Designing a minibinder against an ACT domain-containing protein

The target is an ACT domain-containing protein from Candidatus Egerieicola, and the sequence used may be just one domain of it.

Target sequence: MNQPQKVLVQVDVLPEVFRKVLEAKQLIATRQAKNSTDACRMVDLSRSAFYKYKDCISFYDEMQVEQTMALYFRLSDQPGVLSGVLKILSDHGANILTVTQNLPLDQVAAVTVTIRIDRKTTDLTALFDQLSEEPGVIEFRKI

Starting binder, 78 residues: MDPLEAFLERLRKRARELGLDRVRIKILSSDEEFEEAKKSAKSFDDKIEFEDEDGKVLGEAYVYKEDGEIRVLLKLRN

Predicted complex (target, then binder):
């Protein structure tokens, strides 16, 4: 295994230098700082430390506006079932990116749909509830 | 019947004839996305028009085989 591993840590347990790097990156991204020099001055961080770590440390941004997810379905192999699922996704504002379907086994089709949504405008609870109620959807889950 | 569902059914039939297990469609809405996806496909076995029930052309489907699957790049018309 030669790829670098990443972990999630709470910000308040990080050494101060790493917290300052994250803060500087956020100031630049929100335009509260003009550039990296300005941001480093604002958080009292050396520029050498900033450039050393800026590409190694990021906020885990679960609040991203646009999100891609994959949904796995087991569908009855009946006309209209898949189109009903796709319509529900589209009606909730999901952009359908890929559809992958295994050949049916025992009149059940396994389908994976990859979608892109806007987390601020898409009500995922309502979407998943409606998908659960759609005729022909035997099961579904987020992968 | 929804055009995408009908298209998937035709691809499933072809996959069965070829002894392949899976069908995958990637839907592309821009020329930039299409050119990027086209690089990874290398070549296509077929190019067919994607049409609704009335024969209106909705886009173009570029079909190829890879990794035991029938794969399609579906370029939708704007």
């Amino acid at each position: 295994m030669n790829q670098p591993q990443k972990v999630l840590v709470q910000v308040d347990v990080l050494p101060e230098v790493f917290r300052k790097v994250l803060e500087a990156k956020q100031l630049i991204a929100t335009r509260q700082a003009k550039n990296s020099t300005d941001a480093c001055r604002m958080v009292d961080l050396s520029r050498s430390a900033f450039y050393k770590y800026k590409d190694c440390i990021s906020f885990y941004d679960e609040m991203q506006v646009e999100q891609t997810m994959a949904l796995y379905f087991r569908l009855s192999d009946q006309p209209g079932v898949l189109s009903g699922v796709l319509k529900i996704l589209s009606d909730h504002g999901a952009n359908i990116l890929t559809v992958t379907q295994n050949l049916p086994l025992d009149q059940v089709a396994a389908v994976t749909v990859t979608i892109r949504i806007d987390r601020k405008t898409t009500d995922l609870t309502a979407l998943f509830d409606q998908l659960s109620e759609e005729p022909g959807v035997i099961e579904f889950r987020k992968i | 019947m929804d055009p995408l569902e009908a298209f998937l059914e035709r691809l499933r039939k072809r996959a069965r004839e070829l002894g392949l297990d899976r069908v995958r469609i990637k839907i592309l809405s821009s020329d930039e996305e299409f050119e990027e996806a086209k690089k990874s496909a290398k070549s296509f076995d077929d190019k067919i028009e994607f049409e609704d029930e009335d024969g209106k052309v909705l886009g173009e489907a570029y079909v190829y085989k890879e990794d035991g699957e029938i794969r399609v790049l579906l370029k939708l018309r704007n």

The site comprises a target strand from Ile96 to Asn102, a helix bearing Leu82, Ser83 and Leu86, and the loop residues Pro79, Gly80 and Leu103. The binder's first strand pairs with the target strand, and its first helix lies alongside. All structures and outcomes here are computed predictions, not laboratory measurements. Each candidate is built from the incumbent, the best design so far, and compared with it. Replacements are always in the binder.

The first candidate combines Glu5→Tyr and Leu8→His in the first helix with Ile25→Phe in the first strand. Glu5 hydrogen-bonds to the target's Ser83 and Gly80 backbone, Leu8 grazes its Leu82, Val99 and Gln101, and Ile25 pairs backbones with its Val99. The calculation strongly disfavors the set and finds no reliable binding arrangement. The new rings may crowd the interface, though none can be blamed individually.

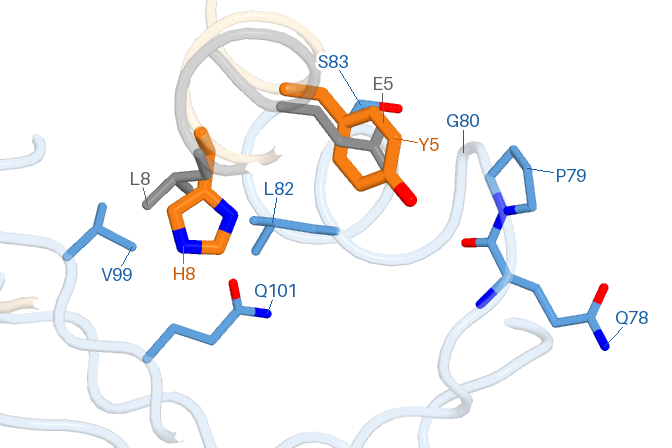
Glu5→Tyr and Leu8→His, overlaid on the earlier pose near target Gly80, Leu82, Ser83 and Val99, with old side chains gray, new ones orange and target residues blue. Throughout, dashed lines are the polar contacts of just the one model drawn; the description keeps to bonds found in a majority of the models.

Lys26→His changes a strand residue that rests against the target's Thr98. The modelled interaction gets stronger, and His26 joins the incumbent. It touches the same threonine, so the contacts do not explain the gain, although a compact ring may settle there more readily than a flexible lysine.

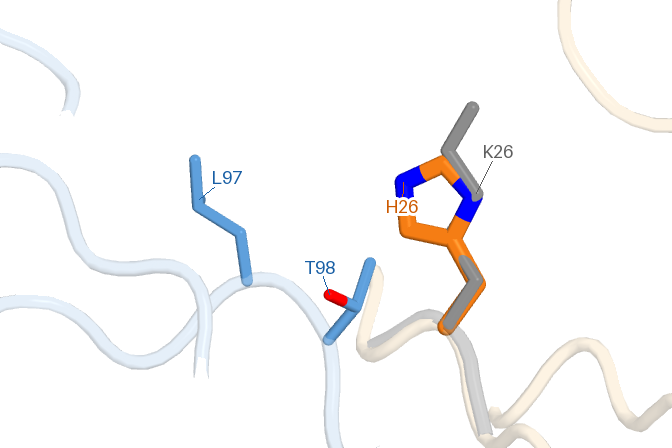
Lys26→His beside target Leu97 and Thr98.

In the second helix, Glu33→Leu replaces a residue that only brushes the target's Arg116. This is predicted to destabilize the complex and is dropped. Leu33 has no lasting contact with the target, and the cost may reflect a lost long-range attraction between opposite charges.

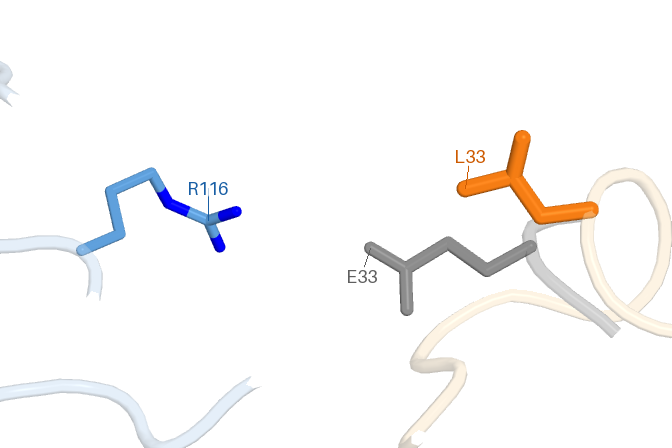
Glu33→Leu near target Arg116.

Leu20→Ile alters a loop residue in faint contact with the target's Leu103. The modelled interaction is essentially unchanged, so Leu20 stays. Isoleucine is just as marginal a partner, while the binder's Ala15 gains contact with Leu103 and its Glu5 loses contact with Leu82.

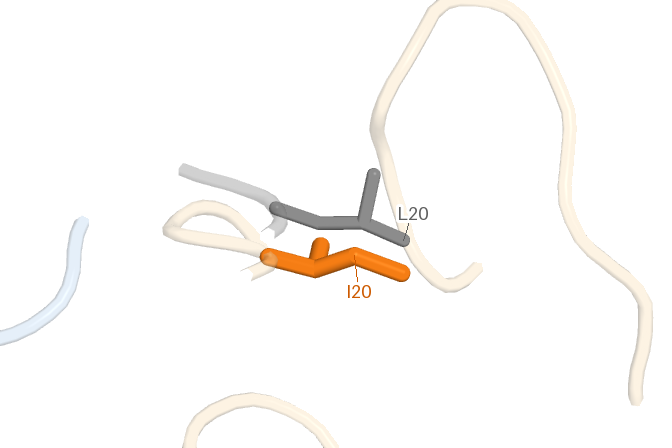
Leu20→Ile, with no target residue close enough to draw.

Next come Leu4→Phe, Glu5→Gln and Leu20→Glu together. Leu4 lies against the target's Leu86, Glu5 bonds to its Gly80 and Ser83, and Leu20 skims its Leu103. The calculation disfavors this candidate. Phe4 and Glu20 keep much the same contacts, but Gln5 makes neither hydrogen bond. That loss is a plausible cause, even though the binder's Asp2 picks up a bond to Ser83.

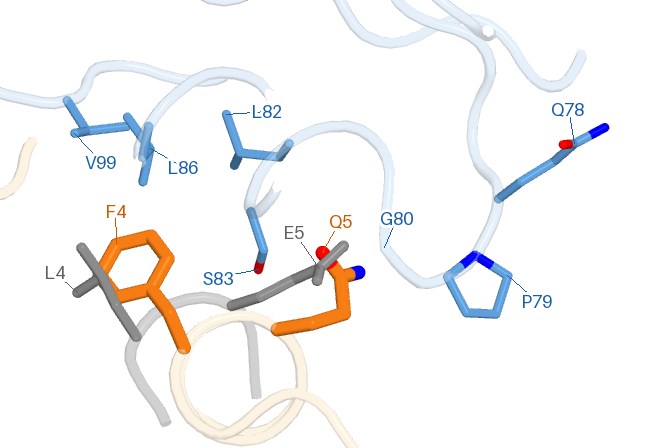
Glu5→Gln and Leu4→Phe near target Gly80, Leu82, Ser83 and Leu86.

Asp21→Met and Arg24→Tyr involve a loop residue whose backbone bonds to the target's Leu103 and a strand residue lying on its Thr100. The pair is predicted to destabilize the complex severely. No dependable pose emerges, so contacts cannot show whether either greasier side chain is responsible.

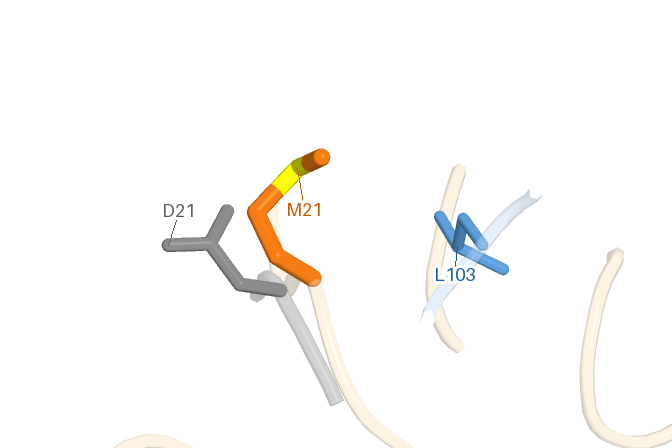
Asp21→Met beside target Leu103.

Another candidate carries Glu5→Phe, Arg12→Lys and Ile25→Tyr. Glu5 bonds to the target's Gly80 and Ser83, Ile25 pairs with its Val99, and the helix residue Arg12 forms a salt bridge with its Asp77 and a hydrogen bond with its Gln101. The modelled interaction gets far weaker, with no convincing placement of the binder. Aromatics at positions 5 and 25 are again suspects, but the shorter lysine could also contribute.

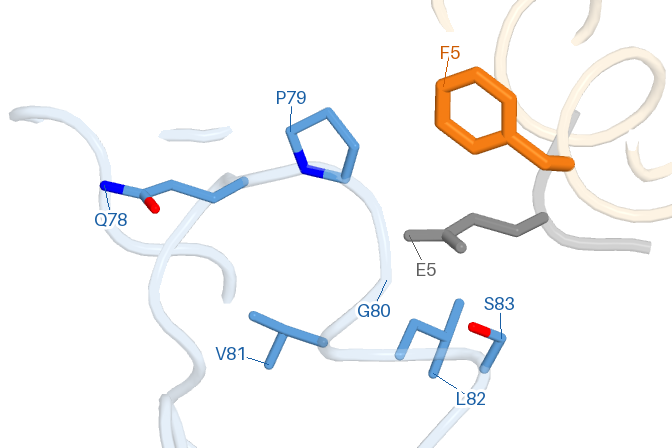
Glu5→Phe, overlaid on the earlier pose near target Pro79, Gly80, Leu82 and Ser83.

Ile27→Val trims a strand residue whose backbone bonds to the target's Leu97. The calculation favors it, and Val27 is carried forward. Valine keeps that bond and now nestles against the target's Ile96 and Leu97, suggesting that a smaller side chain lets the strands sit closer. The helix contacts shift too: the binder's Asp2 and Leu4 reach the target's Lys87, while Arg12 gives up its salt bridge.

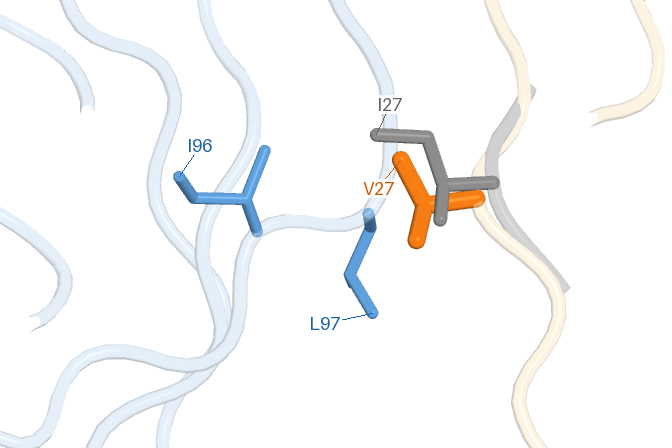
Ile27→Val beside target Ile96 and Leu97.

Ile25→Thr puts a smaller, polar residue where isoleucine both pairs with and packs against the target's Val99. The predicted result is a much less stable complex, and the incumbent stands. Thr25 keeps the backbone bond but loses the packing, and the helix contacts with Lys87 disappear. With these neighbors, threonine may leave the interface underfilled.

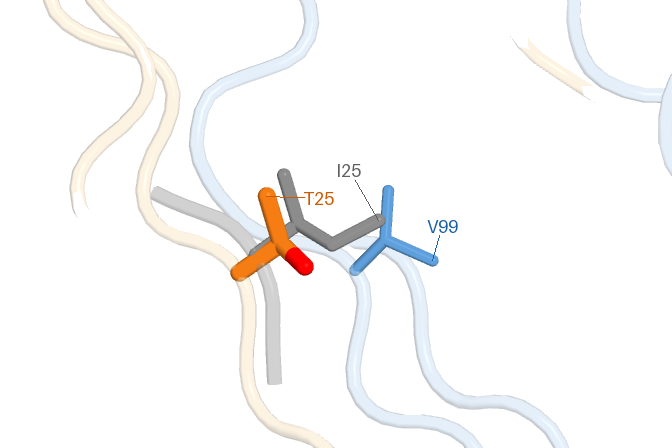
Ile25→Thr beside target Val99.

Glu5→Pro replaces the helix residue that sits against the target's Pro79 and Gly80 and bonds to the Gly80 backbone. The calculation heavily disfavors it and cannot place the binder with confidence. Proline cannot reproduce that side-chain hydrogen bond, and its ring may also distort the helix.

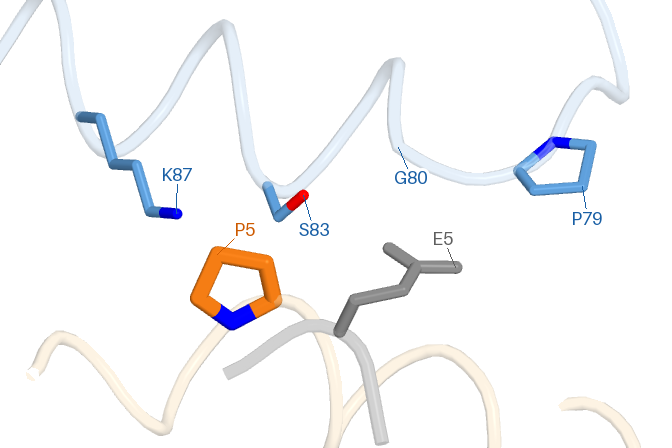
Glu5→Pro, overlaid on the earlier pose near target Pro79, Gly80 and Ser83.

Val23→Ile is now combined with Ile25→Thr. Val23 pairs backbones with the target's Gln101, while Ile25 pairs with and leans on its Val99. Together they are predicted to stabilize the complex, and both enter the incumbent. Ile23 adds packing against Gln101, as the binder's Arg12 loses its own, and Thr25 again keeps only the backbone bond. Since Thr25 alone fared so poorly, Ile23 makes the difference here. The two side chains share a face of the strand, so extra bulk at one may compensate for less at the other.

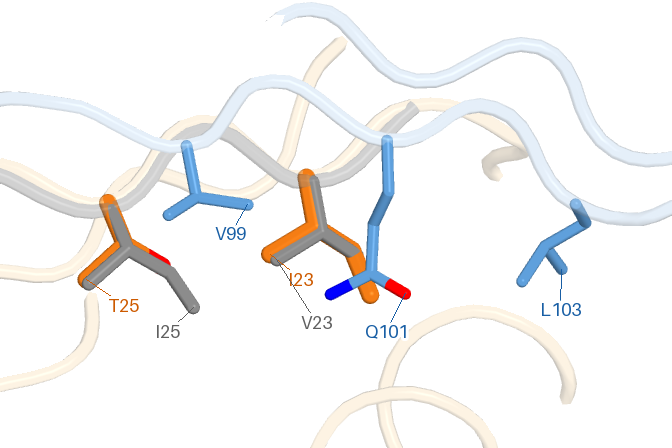
Val23→Ile and Ile25→Thr near target Val99, Gln101 and Leu103.

Glu5→Thr shortens the side chain that touches the target's Pro79 and bonds to its Gly80 and Ser83. The modelled interaction weakens, so glutamate remains. Thr5 keeps the Ser83 bond but seems too short to bond to Gly80. Elsewhere the binder's Leu4 leaves Leu86, and Arg12 trades its Gln101 bond for the Asp77 salt bridge.

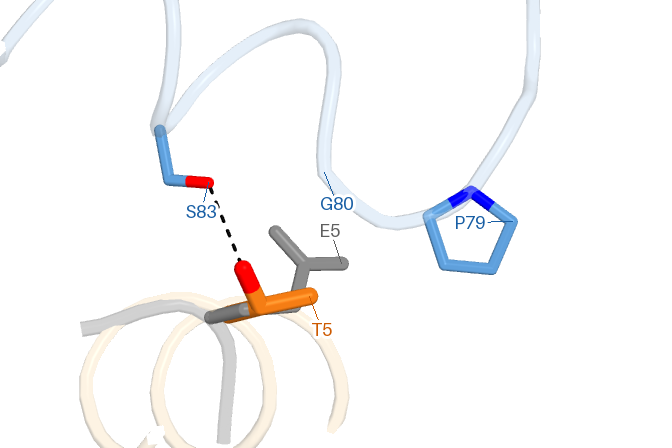
Glu5→Thr near target Pro79, Gly80 and Ser83.

Asp21→Thr changes the loop residue that both bonds to and packs against the target's Leu103. The calculation shows no real preference, and the replacement is not kept. The backbone bond survives, as it needs no particular side chain, and the binder's Ala15 touches Leu103 while position 21 no longer packs there.

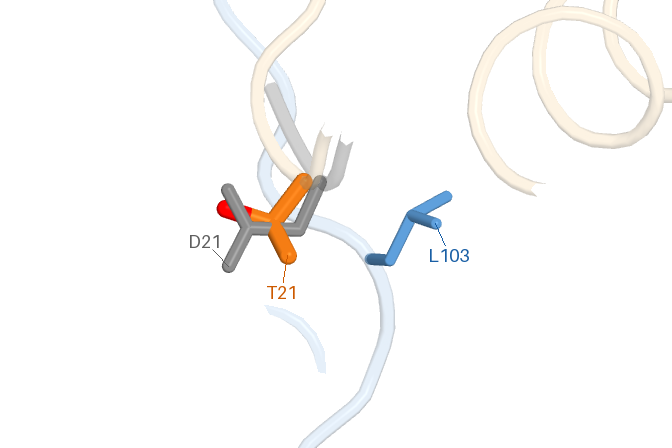
Asp21→Thr beside target Leu103.

Glu5→Asp comes with Arg22→Ala. Glu5 bonds to the target's Gly80 and Ser83, and the strand residue Arg22 lies across its Thr100. A large destabilization is predicted. Asp5 retains only the Ser83 bond, Ala22 hardly reaches Gln101 and Asn102, and the binder's Leu4 loses Leu86. Keeping the charge at position 5 does not preserve its contacts, though either shortening could account for the outcome.

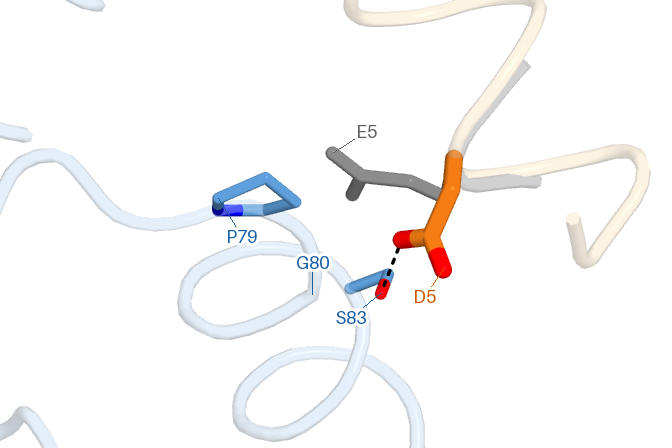
Glu5→Asp near target Pro79, Gly80 and Ser83.

Glu5→Thr and Arg22→Ser act on the same contacts, with the target's Gly80 and Ser83 and with its Thr100. This candidate is strongly disfavored by the calculation. Thr5 merely touches Ser83, Ser22 touches Asn102 instead of Thr100, and the binder's Leu4 and Leu8 move toward the target strand. The drop exceeds that for Thr5 alone, suggesting that the long Arg22 helps hold the binder in position.

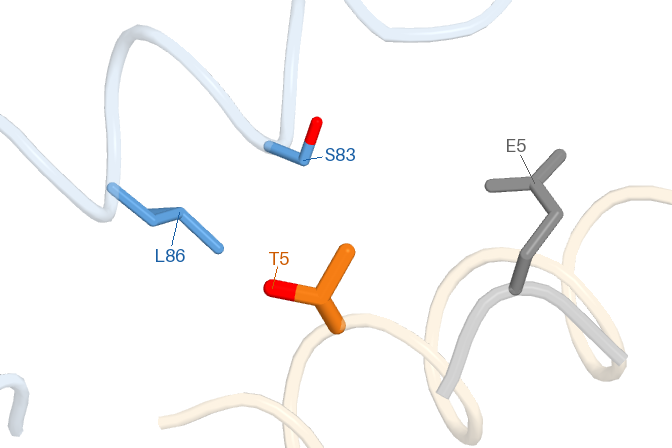
Glu5→Thr near target Ser83 and Leu86, with the earlier binder overlaid on the new pose.

Leu18→Phe, Asp21→Thr and Arg24→Thr are tried together. Leu18, in the first helix, has no persistent target contact, Asp21 engages the target's Leu103, and Arg24 only grazes its Val99 and Thr100. The modelled interaction strengthens, and all three are adopted. Phe18 stays off the target, Thr21 keeps the Leu103 contacts, and Thr24 forms a hydrogen bond with Thr100. That bond, from a residue well suited to strands, is a plausible source of the gain, but no candidate tests it separately.

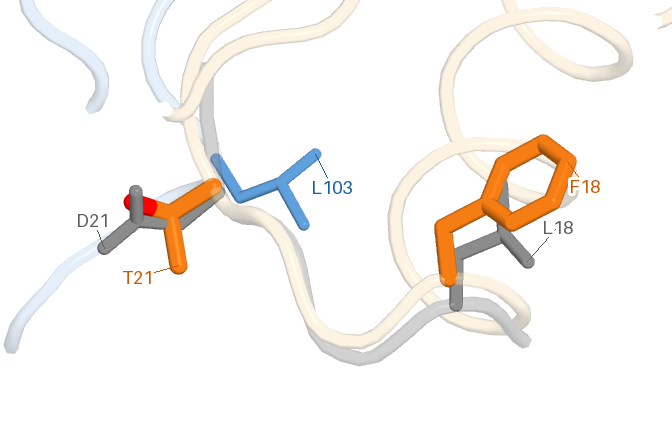
Asp21→Thr and Leu18→Phe near target Leu103.

Glu5→Asp, Thr25→Ile and His26→Ile change the residues that bond to the target's Gly80 and Ser83, pair with its Val99 and rest on its Thr98, respectively. The combination is predicted to destabilize the complex and is set aside. Ile25 regains packing on Val99, but Asp5 loses the Gly80 bond, Ile26 scarcely meets Thr98, and the binder's Arg16 leaves Leu103. These losses may outweigh the restored packing.

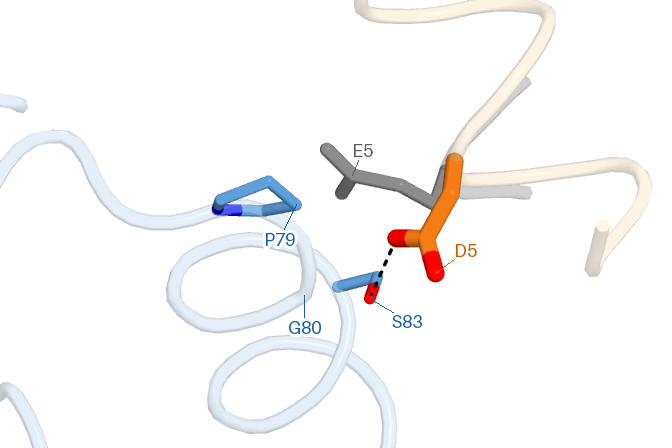
Glu5→Asp near target Pro79, Gly80 and Ser83.

The best design overall carries Leu18→Phe, Asp21→Thr, Val23→Ile, Arg24→Thr, Ile25→Thr, Lys26→His and Ile27→Val. The calculation favors it over the start by a wide margin and models its interface with confidence.

Final binder: MDPLEAFLERLRKRAREFGLTRITTHVLSSDEEFEEAKKSAKSFDDKIEFEDEDGKVLGEAYVYKEDGEIRVLLKLRN

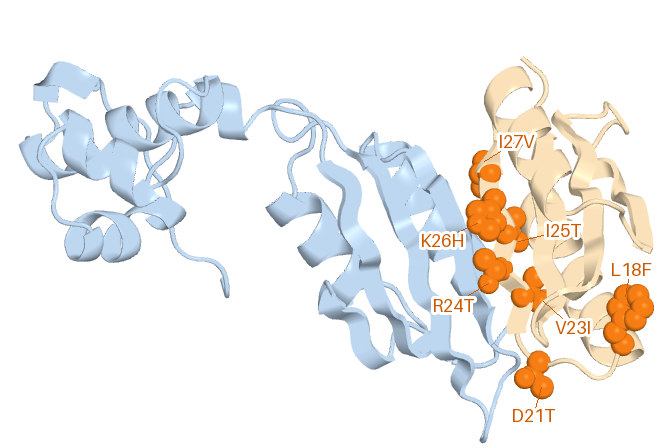
The whole final complex, with the target pale blue, the binder pale orange and side chains that differ from the start as orange spheres.

For this target, the predictions favor a binder whose positions 21, 23, 25 and 27 make backbone bonds to the target's Leu103, Gln101, Val99 and Leu97. Along that strand they favor modest, branched side chains: valine at 27, and isoleucine at 23 when 25 is threonine. On the other face, the preferred design has a long arginine at 22, a small polar threonine at 24 and histidine at 26, meeting the target's Asn102, Thr100 and Thr98.

In the binder's helix, the predictions favor glutamate at 5, long enough to bond to both the target's Gly80 backbone and its Ser83. Leucines at 4 and 8 cover the target helix, and arginines at 12 and 16 reach toward its Leu103. The calculation argues against replacing Glu5, swapping Glu33 for leucine, or introducing Thr25 without Ile23. Shortening Arg22 and placing aromatics at 25 also look unfavorable, although both appear only alongside other replacements.